Student: The target is UPF0102 protein C8D85_0740.

Target sequence: MLRKVISPTKKQSDGAKAERLAEQFLVQQGYQVIDRNVHCRAGELDLIMRSPCRQSIVFIEVRYRASKARGSASETITRQKFQRCLKSAEFWLMKHNLQQSQYQIDVIAIDGELSQSNIHWLQAVQV

Starting minibinder: MSIYYRKYLYYKRKTRAILEEKAKEAKEDNPDNPGDAMDYLTDPEYELALGYFRMSKEYYALAQ

Predicted starting complex, target first:
């Protein structure tokens, strides 16, 4: 499986910047990073974090659109995308032998400029 | 130990057995730099392992 090459320089894609912004935002909320940019058969996992209160494993899908869409379009994921996220999360848990762990899937949507004020955080998304 | 906890352990072992077999295949293919065992699962093997994994989670929850 090919890994995405992440440049160590200052040049970053908007997607990579959005993921860093989401990560920084969640760390400020007390979350701890477990892993980033995990590739598996079912898809990719953008961020894997541990919540501060219940110590749940949180799989975060980061979505970014440079031009703001009206309404809630940037906050909604399709059923297909959600199922791929779910399968990827289950893969990761299975690989790490974590049958006992509580987990959830969150979405961080960013519309417009890359700033924390533009973050919309959807917790425990369900289909 | 409850019967639910025993079933949790049973399905946990079934999951692990599949993944360990694939880890062996990965090591045989490239002993110095084995690939990810998860990549050695065929589609039927993937669905079987995932099914066992889900069963183990269900029985763990019932045992609590």
């Amino acid at each position: 499986m090919l890994r995405k090459v992440i440049s160590p320089t200052k040049k970053q894609s908007d997607g990579a910047k959005a993921e860093r912004l989401a990560e920084q935002f969640l760390v400020q909320q007390g979350y701890q990073v477990i892993d980033r940019n995990v590739h598996c058969r079912a898809g990719e996992l953008d961020l894997i974090m541990r919540s501060p209160c219940r110590q749940s494993i949180v799989f975060i899908e980061v979505r970014y659109r440079a031009s703001k869409a009206r309404g809630s379009a940037s906050e909604t994921i399709t059923r297909q995308k959600f199922q791929r996220c779910l399968k990827s999360a289950e893969f990761w848990l299975m690989k790490h032998n974590l049958q006992q762990s509580q987990y959830q899937i969150d979405v961080i949507a960013i519309d417009g400029e890359l700033s924390q004020s533009n973050i919309h955080w959807l917790q425990a998304v369900q289909v | 130990m409850s019967i639910y906890y025993r079933k949790y352990l049973y399905y946990k072992r079934k999951t692990r057995a599949i993944l360990e077999e694939k880890a062996k295949e990965a090591k045989e293919d490239n002993p110095d730099n084995p690939g990810d065992a998860m990549d050695y699962l065929t589609d039927p093997e993937y669905e079987l392992a995932l099914g066992y994994f889900r069963m183990s989670k269900e029985y763990y929850a019932l045992a609590q």

Tutor: Nothing here is measured; every structure and every effect on binding is a model's prediction.

Student: In the binder's loop, Leu41 makes a backbone hydrogen bond to target Arg41. Does binding survive Leu41→Tyr intact?

Tutor: No, it is predicted to weaken, so the starting design remains our reference for comparison. Tyrosine keeps the backbone bond and adds packing against target Phe91, but binder Lys12 loses touch with target Gln99. Accommodating the larger ring may shift the binder at a cost elsewhere.

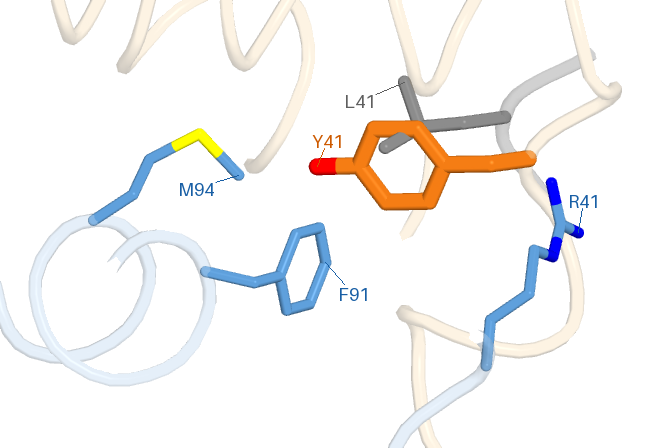
Leu41→Tyr beside target Arg41, Phe91 and Met94, with the old side chain gray, the new one orange and target residues blue. These views use one predicted model apiece and draw its polar contacts as dashes; the text counts only contacts that most of the models share.

Student: Lys12, in the binder's first helix, rests against target Gln99. Suppose Lys12→His were present. Would this become a poorer binder?

Tutor: No, it is modelled as about as good as before, and the reference stays. Histidine keeps the Gln99 contact and adds a hydrogen bond there, while binder Leu19 parts from target Met94. The gain and loss may cancel.

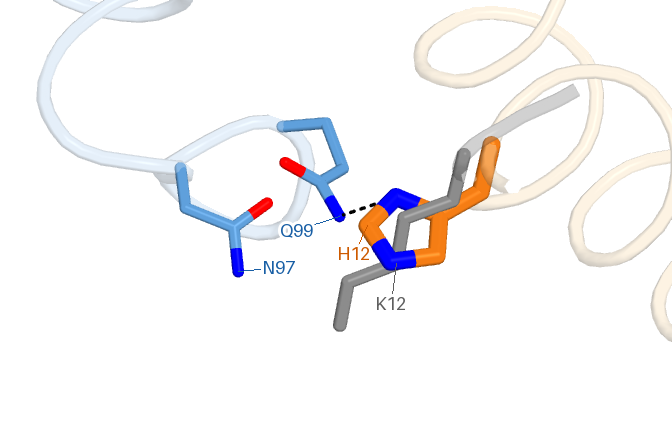
Lys12→His near target Asn97 and Gln99.

Student: The binder's loop residue Met38 lies against target Phe91, Met94 and Lys95. Does the Met38→Gln variant lose affinity?

Tutor: No, it gains predicted affinity and becomes the reference. Gln38 hydrogen-bonds to the backbone of target His39 and Arg41, bonds to Arg41 through its own backbone too, and touches Cys40 and Phe91. Binder Leu19 and Leu50 now reach target Phe91, and binder Tyr46 reaches target Lys87. An amide can both donate and accept hydrogen bonds, so it probably fastens the loop to exposed target backbone in a way methionine cannot.

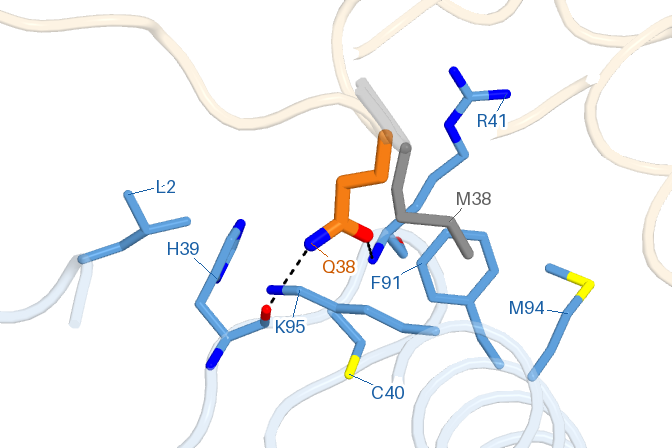
Met38→Gln among target His39, Cys40, Arg41, Phe91, Met94 and Lys95.

Student: Gln38→Met reverses that substitution, while Ala49→Tyr replaces a residue in the binder's second helix that touches target Met94. Summarise their joint consequence for binding.

Tutor: Greatly reduced binding is predicted, and no reliable bound arrangement emerges. Losing the glutamine probably costs something, but the starting design forms an interface with methionine there, and differs from this variant only at position 49. That points to tyrosine, perhaps too bulky for alanine's space.

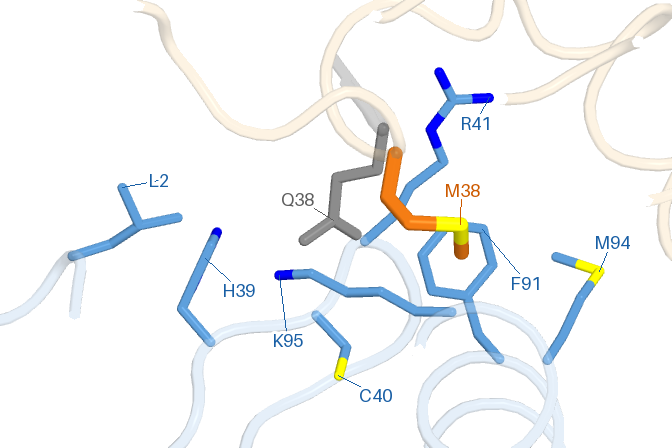
Gln38→Met, with the variant laid onto the reference pose, near target His39, Cys40, Arg41 and Phe91.

Student: In the reference, binder Leu41 now touches target Phe91 as well as bonding to Arg41. Tell me whether Leu41→His improves affinity.

Tutor: No, computed affinity drops. Histidine gives up both contacts and sits against target Ala42. The loop finds new contacts through binder Asp36, Asp39 and Tyr40, but Asp36 loses its salt bridge to target Lys95, and binder Leu19 and Gln38 leave target Phe91 and Cys40 respectively. The loop seems to settle into a less favorable arrangement.

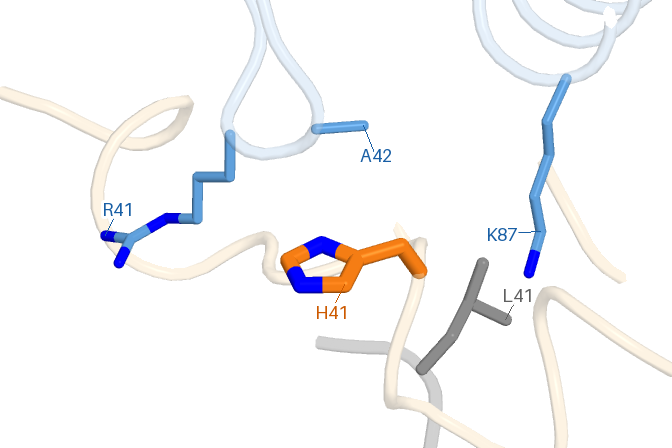
Leu41→His, with the old binder laid onto the new pose, near target Arg41, Ala42 and Lys87.

Student: Binder Lys12 touches target Gln99, while Lys57, in the second helix, bonds to Gln99's backbone and lies against it and target Tyr103. After Lys12→His with Lys57→Asn, does the binder bind more or less avidly?

Tutor: Less avidly, the prediction suggests. His12 still touches Gln99, but Asn57 only grazes it, losing the hydrogen bond and Tyr103. Binder Tyr8 gains packing against target Gln100, while binder Leu50 leaves target Phe91. Since Lys12→His alone looks neutral in the starting design, the likelier cause is asparagine's short reach.

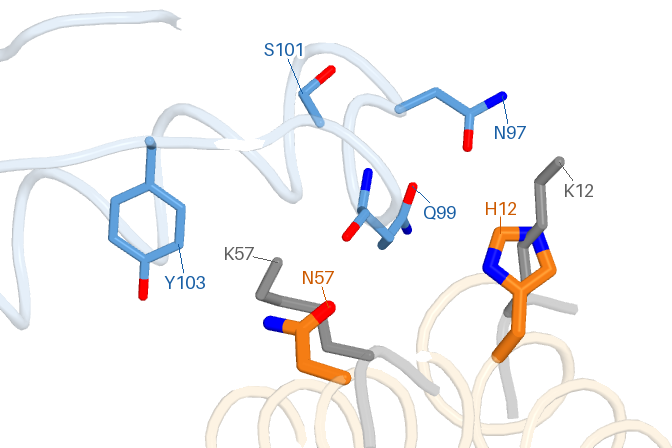
Lys57→Asn and Lys12→His near target Asn97, Gln99, Ser101 and Tyr103.

Student: Take the same Lys57, with its hold on target Gln99 and Tyr103. Does binding survive Lys57→Arg intact?

Tutor: Yes, and it is predicted to improve, so Arg57 joins Gln38 in the reference. Arginine retains lysine's contacts and adds a hydrogen bond to the backbone of target Ser101. Its long side chain ends in several hydrogen-bond donors, which likely lets it span two backbone carbonyls.

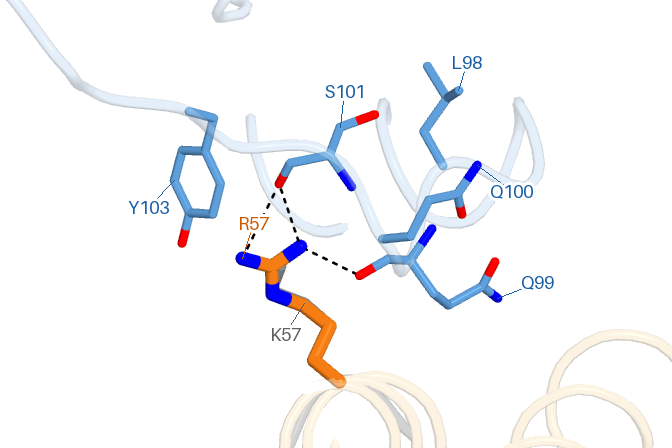
Lys57→Arg beside target Gln99, Ser101 and Tyr103.

Student: Lys24, in the binder's first helix, has no lasting contact with the target. Suppose Lys24→Arg were present. Would the binder be poorer?

Tutor: No, it is expected to be about as good, and the reference keeps lysine. Arginine finds no stable partner either, and preserving the charge away from the interface presumably changes little.

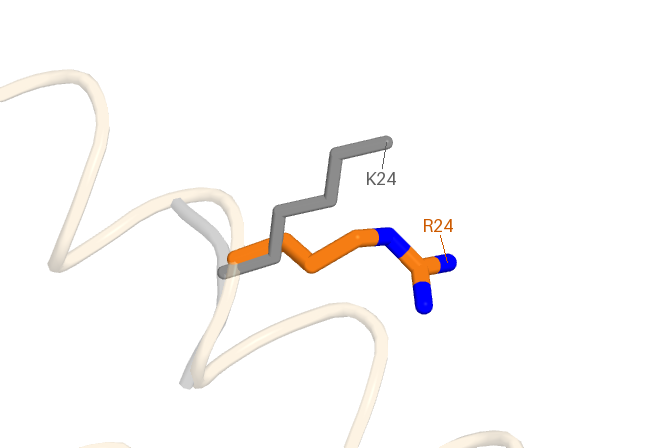
Lys24→Arg, with no target residue close enough to draw.

Student: In the binder's second helix, Ala49 touches target Met94, and Phe53 nestles among target Glu90, Leu93, Met94 and Gln99. Does the variant with Ala49→Leu and Phe53→Pro lose affinity?

Tutor: Yes, much of the predicted affinity is lost, and the binder cannot be placed with confidence. Proline removes a well-packed ring and tends to break helices, while leucine may crowd Met94. Either could be responsible, and this variant cannot separate them.

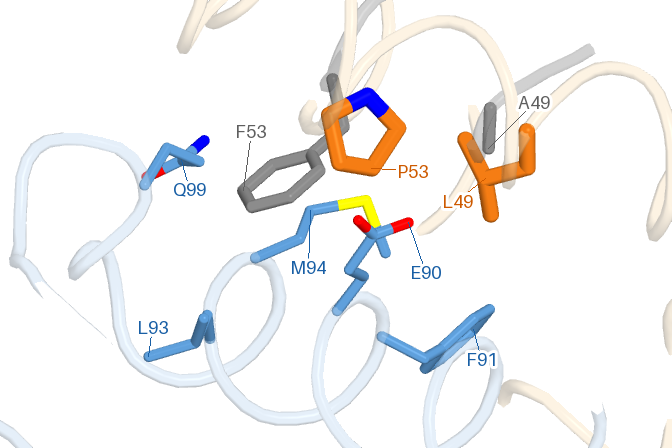
Phe53→Pro and Ala49→Leu near target Glu90, Phe91, Leu93, Met94 and Gln99.

Student: Binder Arg57 bonds to the backbone of target Gln99 and Ser101 and leans on Tyr103. Summarise the binding consequence of Arg57→Gln.

Tutor: Reduced binding, as modelled. Glutamine still touches Gln99 but loses both hydrogen bonds and the Tyr103 contact. Taken with asparagine and lysine, this suggests that polarity alone is insufficient here: the site suits a long, positively charged donor.

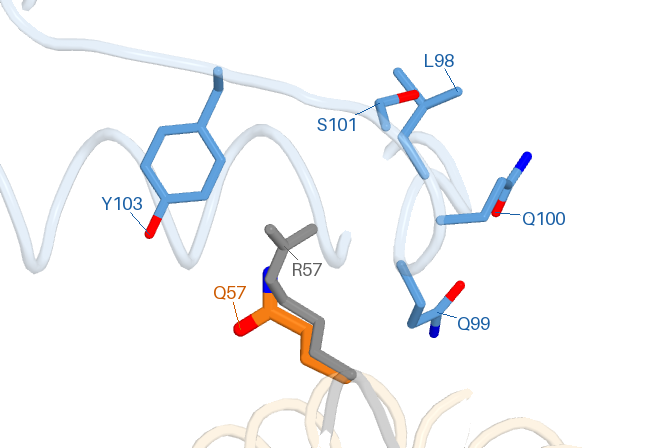
Arg57→Gln beside target Gln99, Ser101 and Tyr103.

Student: Return to binder Phe53, among target Glu90, Leu93, Met94 and Gln99. Tell me whether Phe53→Tyr improves affinity.

Tutor: No, predicted affinity drops. Tyrosine loses Glu90, although it touches target Leu98 and bonds to its backbone. Binder Arg57 also bonds there, and binder Tyr8 meets target Gln99. These contacts do not readily explain the drop; perhaps burying the hydroxyl costs more than its hydrogen bond repays.

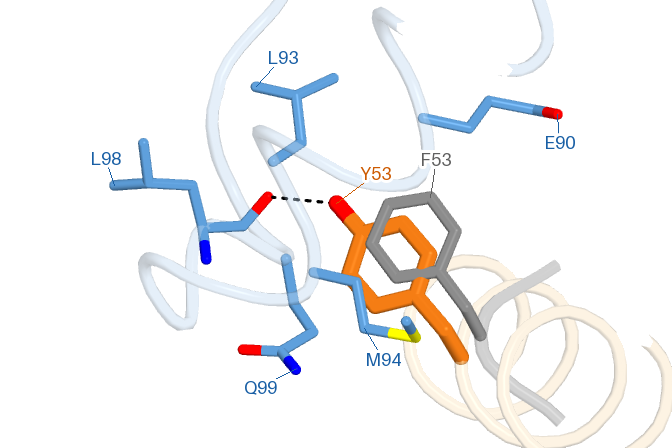
Phe53→Tyr among target Glu90, Leu93, Met94, Leu98 and Gln99.

Student: Arg54, in the binder's second helix, forms a salt bridge with target Glu90. After Arg54→Ile, is binding more or less avid?

Tutor: Less avid, according to the model. Isoleucine touches Glu90 but cannot pair with its charge, which is the likely cost. Binder Phe53 also leaves Glu90, and binder Leu19 leaves target Phe91. New contacts with target Leu98 and Gln99 apparently do not compensate.

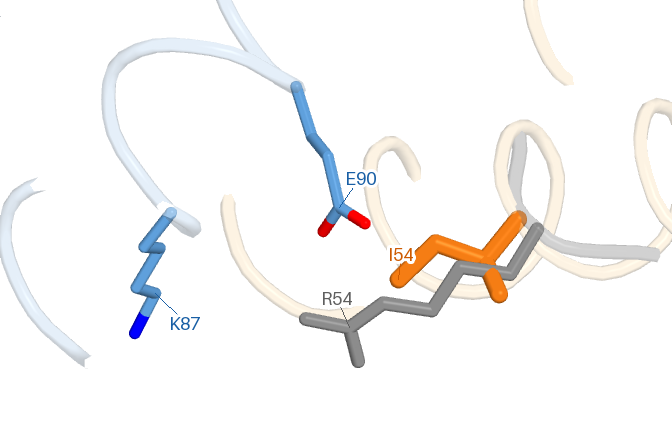
Arg54→Ile near target Lys87 and Glu90.

Student: Thr15, in the binder's first helix, touches target Met94, while Ala37 in its loop has no consistent target contact. Does binding survive Thr15→Ala with Ala37→Val intact?

Tutor: Yes, and computed binding improves, so both enter the reference. Ala15 still touches Met94 and Val37 gains no steady partner, leaving the result unexplained by contacts. Alanine favors helices more than threonine does, and valine might restrict the loop, but neither substitution can be credited alone.

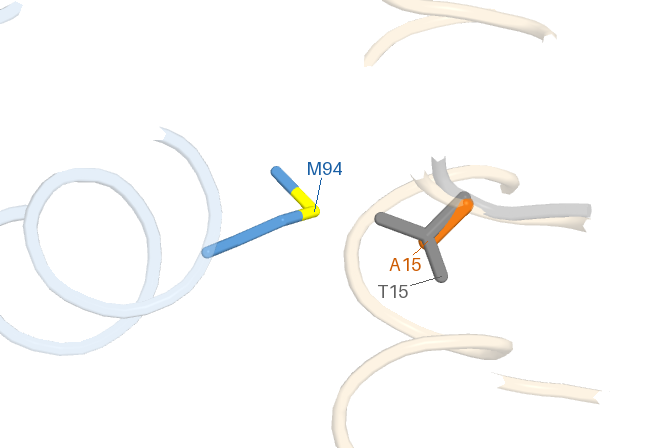
Thr15→Ala beside target Met94.

Student: Binder Leu41 still lies against target Phe91 and bonds through its backbone to target Arg41. Suppose Leu41→Lys were present. Would the binder be poorer?

Tutor: Yes, a far poorer one in the prediction. Lys41 holds no stable contact, and binder Gln38 loses its bond to target His39, its packing against Cys40 and its own backbone's bond to Arg41. Binder Arg16 does gain a bond to target Asn97. A positive charge may be unwelcome near target Arg41, but tyrosine and histidine also fall short, suggesting that leucine's hydrophobic shape helps seat the loop.

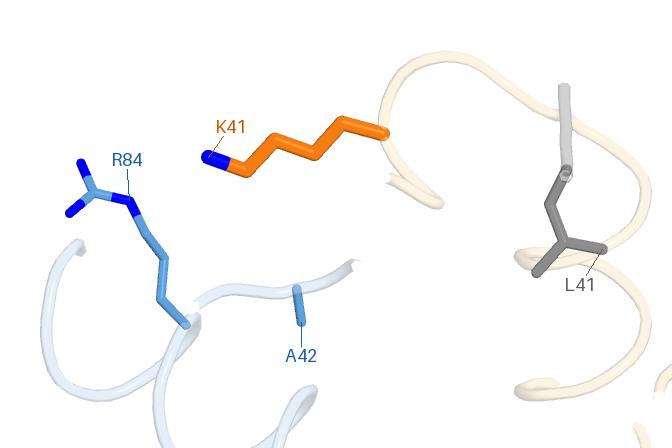
Leu41→Lys, with the old binder laid onto the new pose, near target Ala42 and Arg84.

Student: Glu47, in the binder's second helix, forms a salt bridge with target Lys87. Does the Glu47→Val variant lose affinity?

Tutor: Yes, a large loss is predicted. Valine has no lasting target contact. Binder Tyr40 and Leu41 pick up target Phe91 and Lys87 respectively, but binder Asp36, Gln38 and Leu19 lose their respective links to target Lys95, His39 and Phe91. The charge pair may therefore position the neighboring loop as well as supply attraction.

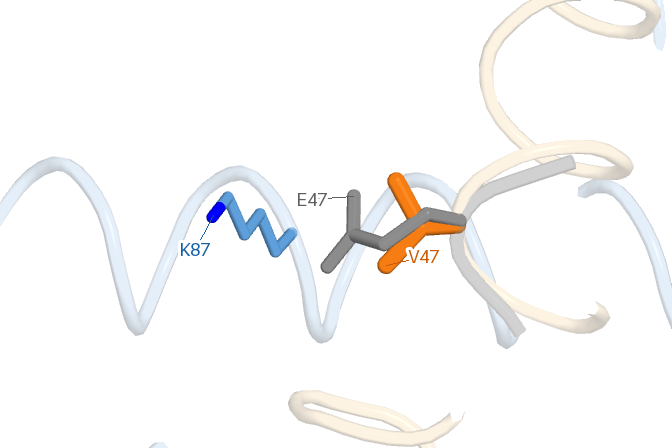
Glu47→Val beside target Lys87.

Student: Tyr8, in the binder's first helix, only brushes target Gln99 and Gln100, while Tyr46, in its second, lies against target Arg41 and Phe91. Summarise the binding consequence of Tyr8→Arg with Tyr46→Gln.

Tutor: Sharply reduced binding is expected. Arg8 makes no steady contact, while Gln46 keeps both neighbors and adds a hydrogen bond to Arg41. Glutamine may be a poor replacement for a broad aromatic face, but the contacts alone do not explain so large a drop, and Arg8 could contribute.

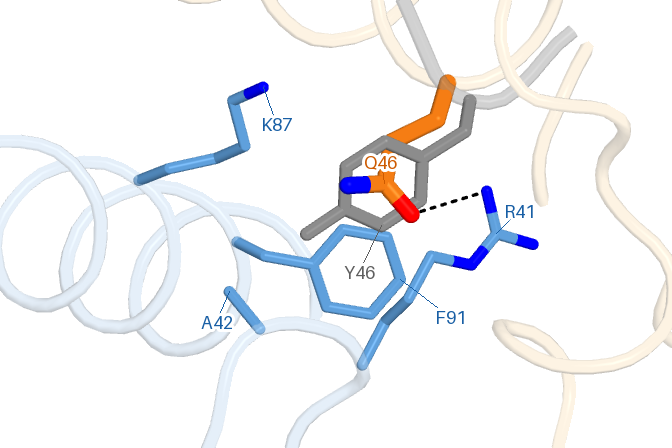
Tyr46→Gln near target Arg41, Ala42, Lys87 and Phe91.

Student: Which design is best overall?

Tutor: The one carrying Thr15→Ala, Ala37→Val, Met38→Gln and Lys57→Arg. It is predicted to be far better than the start, with a confidently modelled interface.

Final sequence: MSIYYRKYLYYKRKARAILEEKAKEAKEDNPDNPGDVQDYLTDPEYELALGYFRMSREYYALAQ

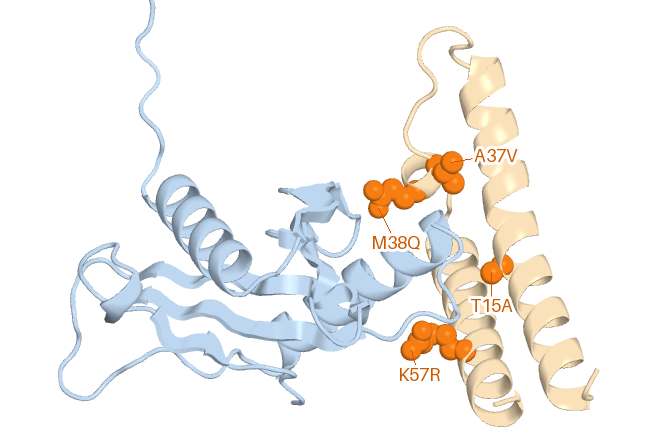
The final complex, with the target pale blue, the binder pale orange and side chains that differ from the start as orange spheres.

Student: What does this target want from a binder?

Tutor: The predictions favor a hydrophobic center over target Phe91 and Met94, supplied by binder Ala15, Leu19, Leu41, Tyr46, Ala49, Leu50 and Phe53. Leucine is preferred at 41 and phenylalanine at 53. Position 49 probably needs to stay small and, less certainly, 46 aromatic. Ala15 and Val37 are supported only as a pair.

Around that center, they favor side chains that reach target backbone: glutamine at binder position 38 for His39 and Arg41, and arginine at 57 for Gln99 and Ser101. They also favor complementary charges, with binder Glu47 facing target Lys87 and binder Arg54 facing target Glu90. Binder Asp36 and Asp43 pair with target Lys95 and Arg41, though neither is varied.

The predictions argue against trading salt bridges for hydrophobic groups, shortening residue 57, putting aromatic or positive groups at 41 and, probably, placing proline in the second helix. An extra contact is no guarantee of better predicted binding, especially when existing ones are displaced.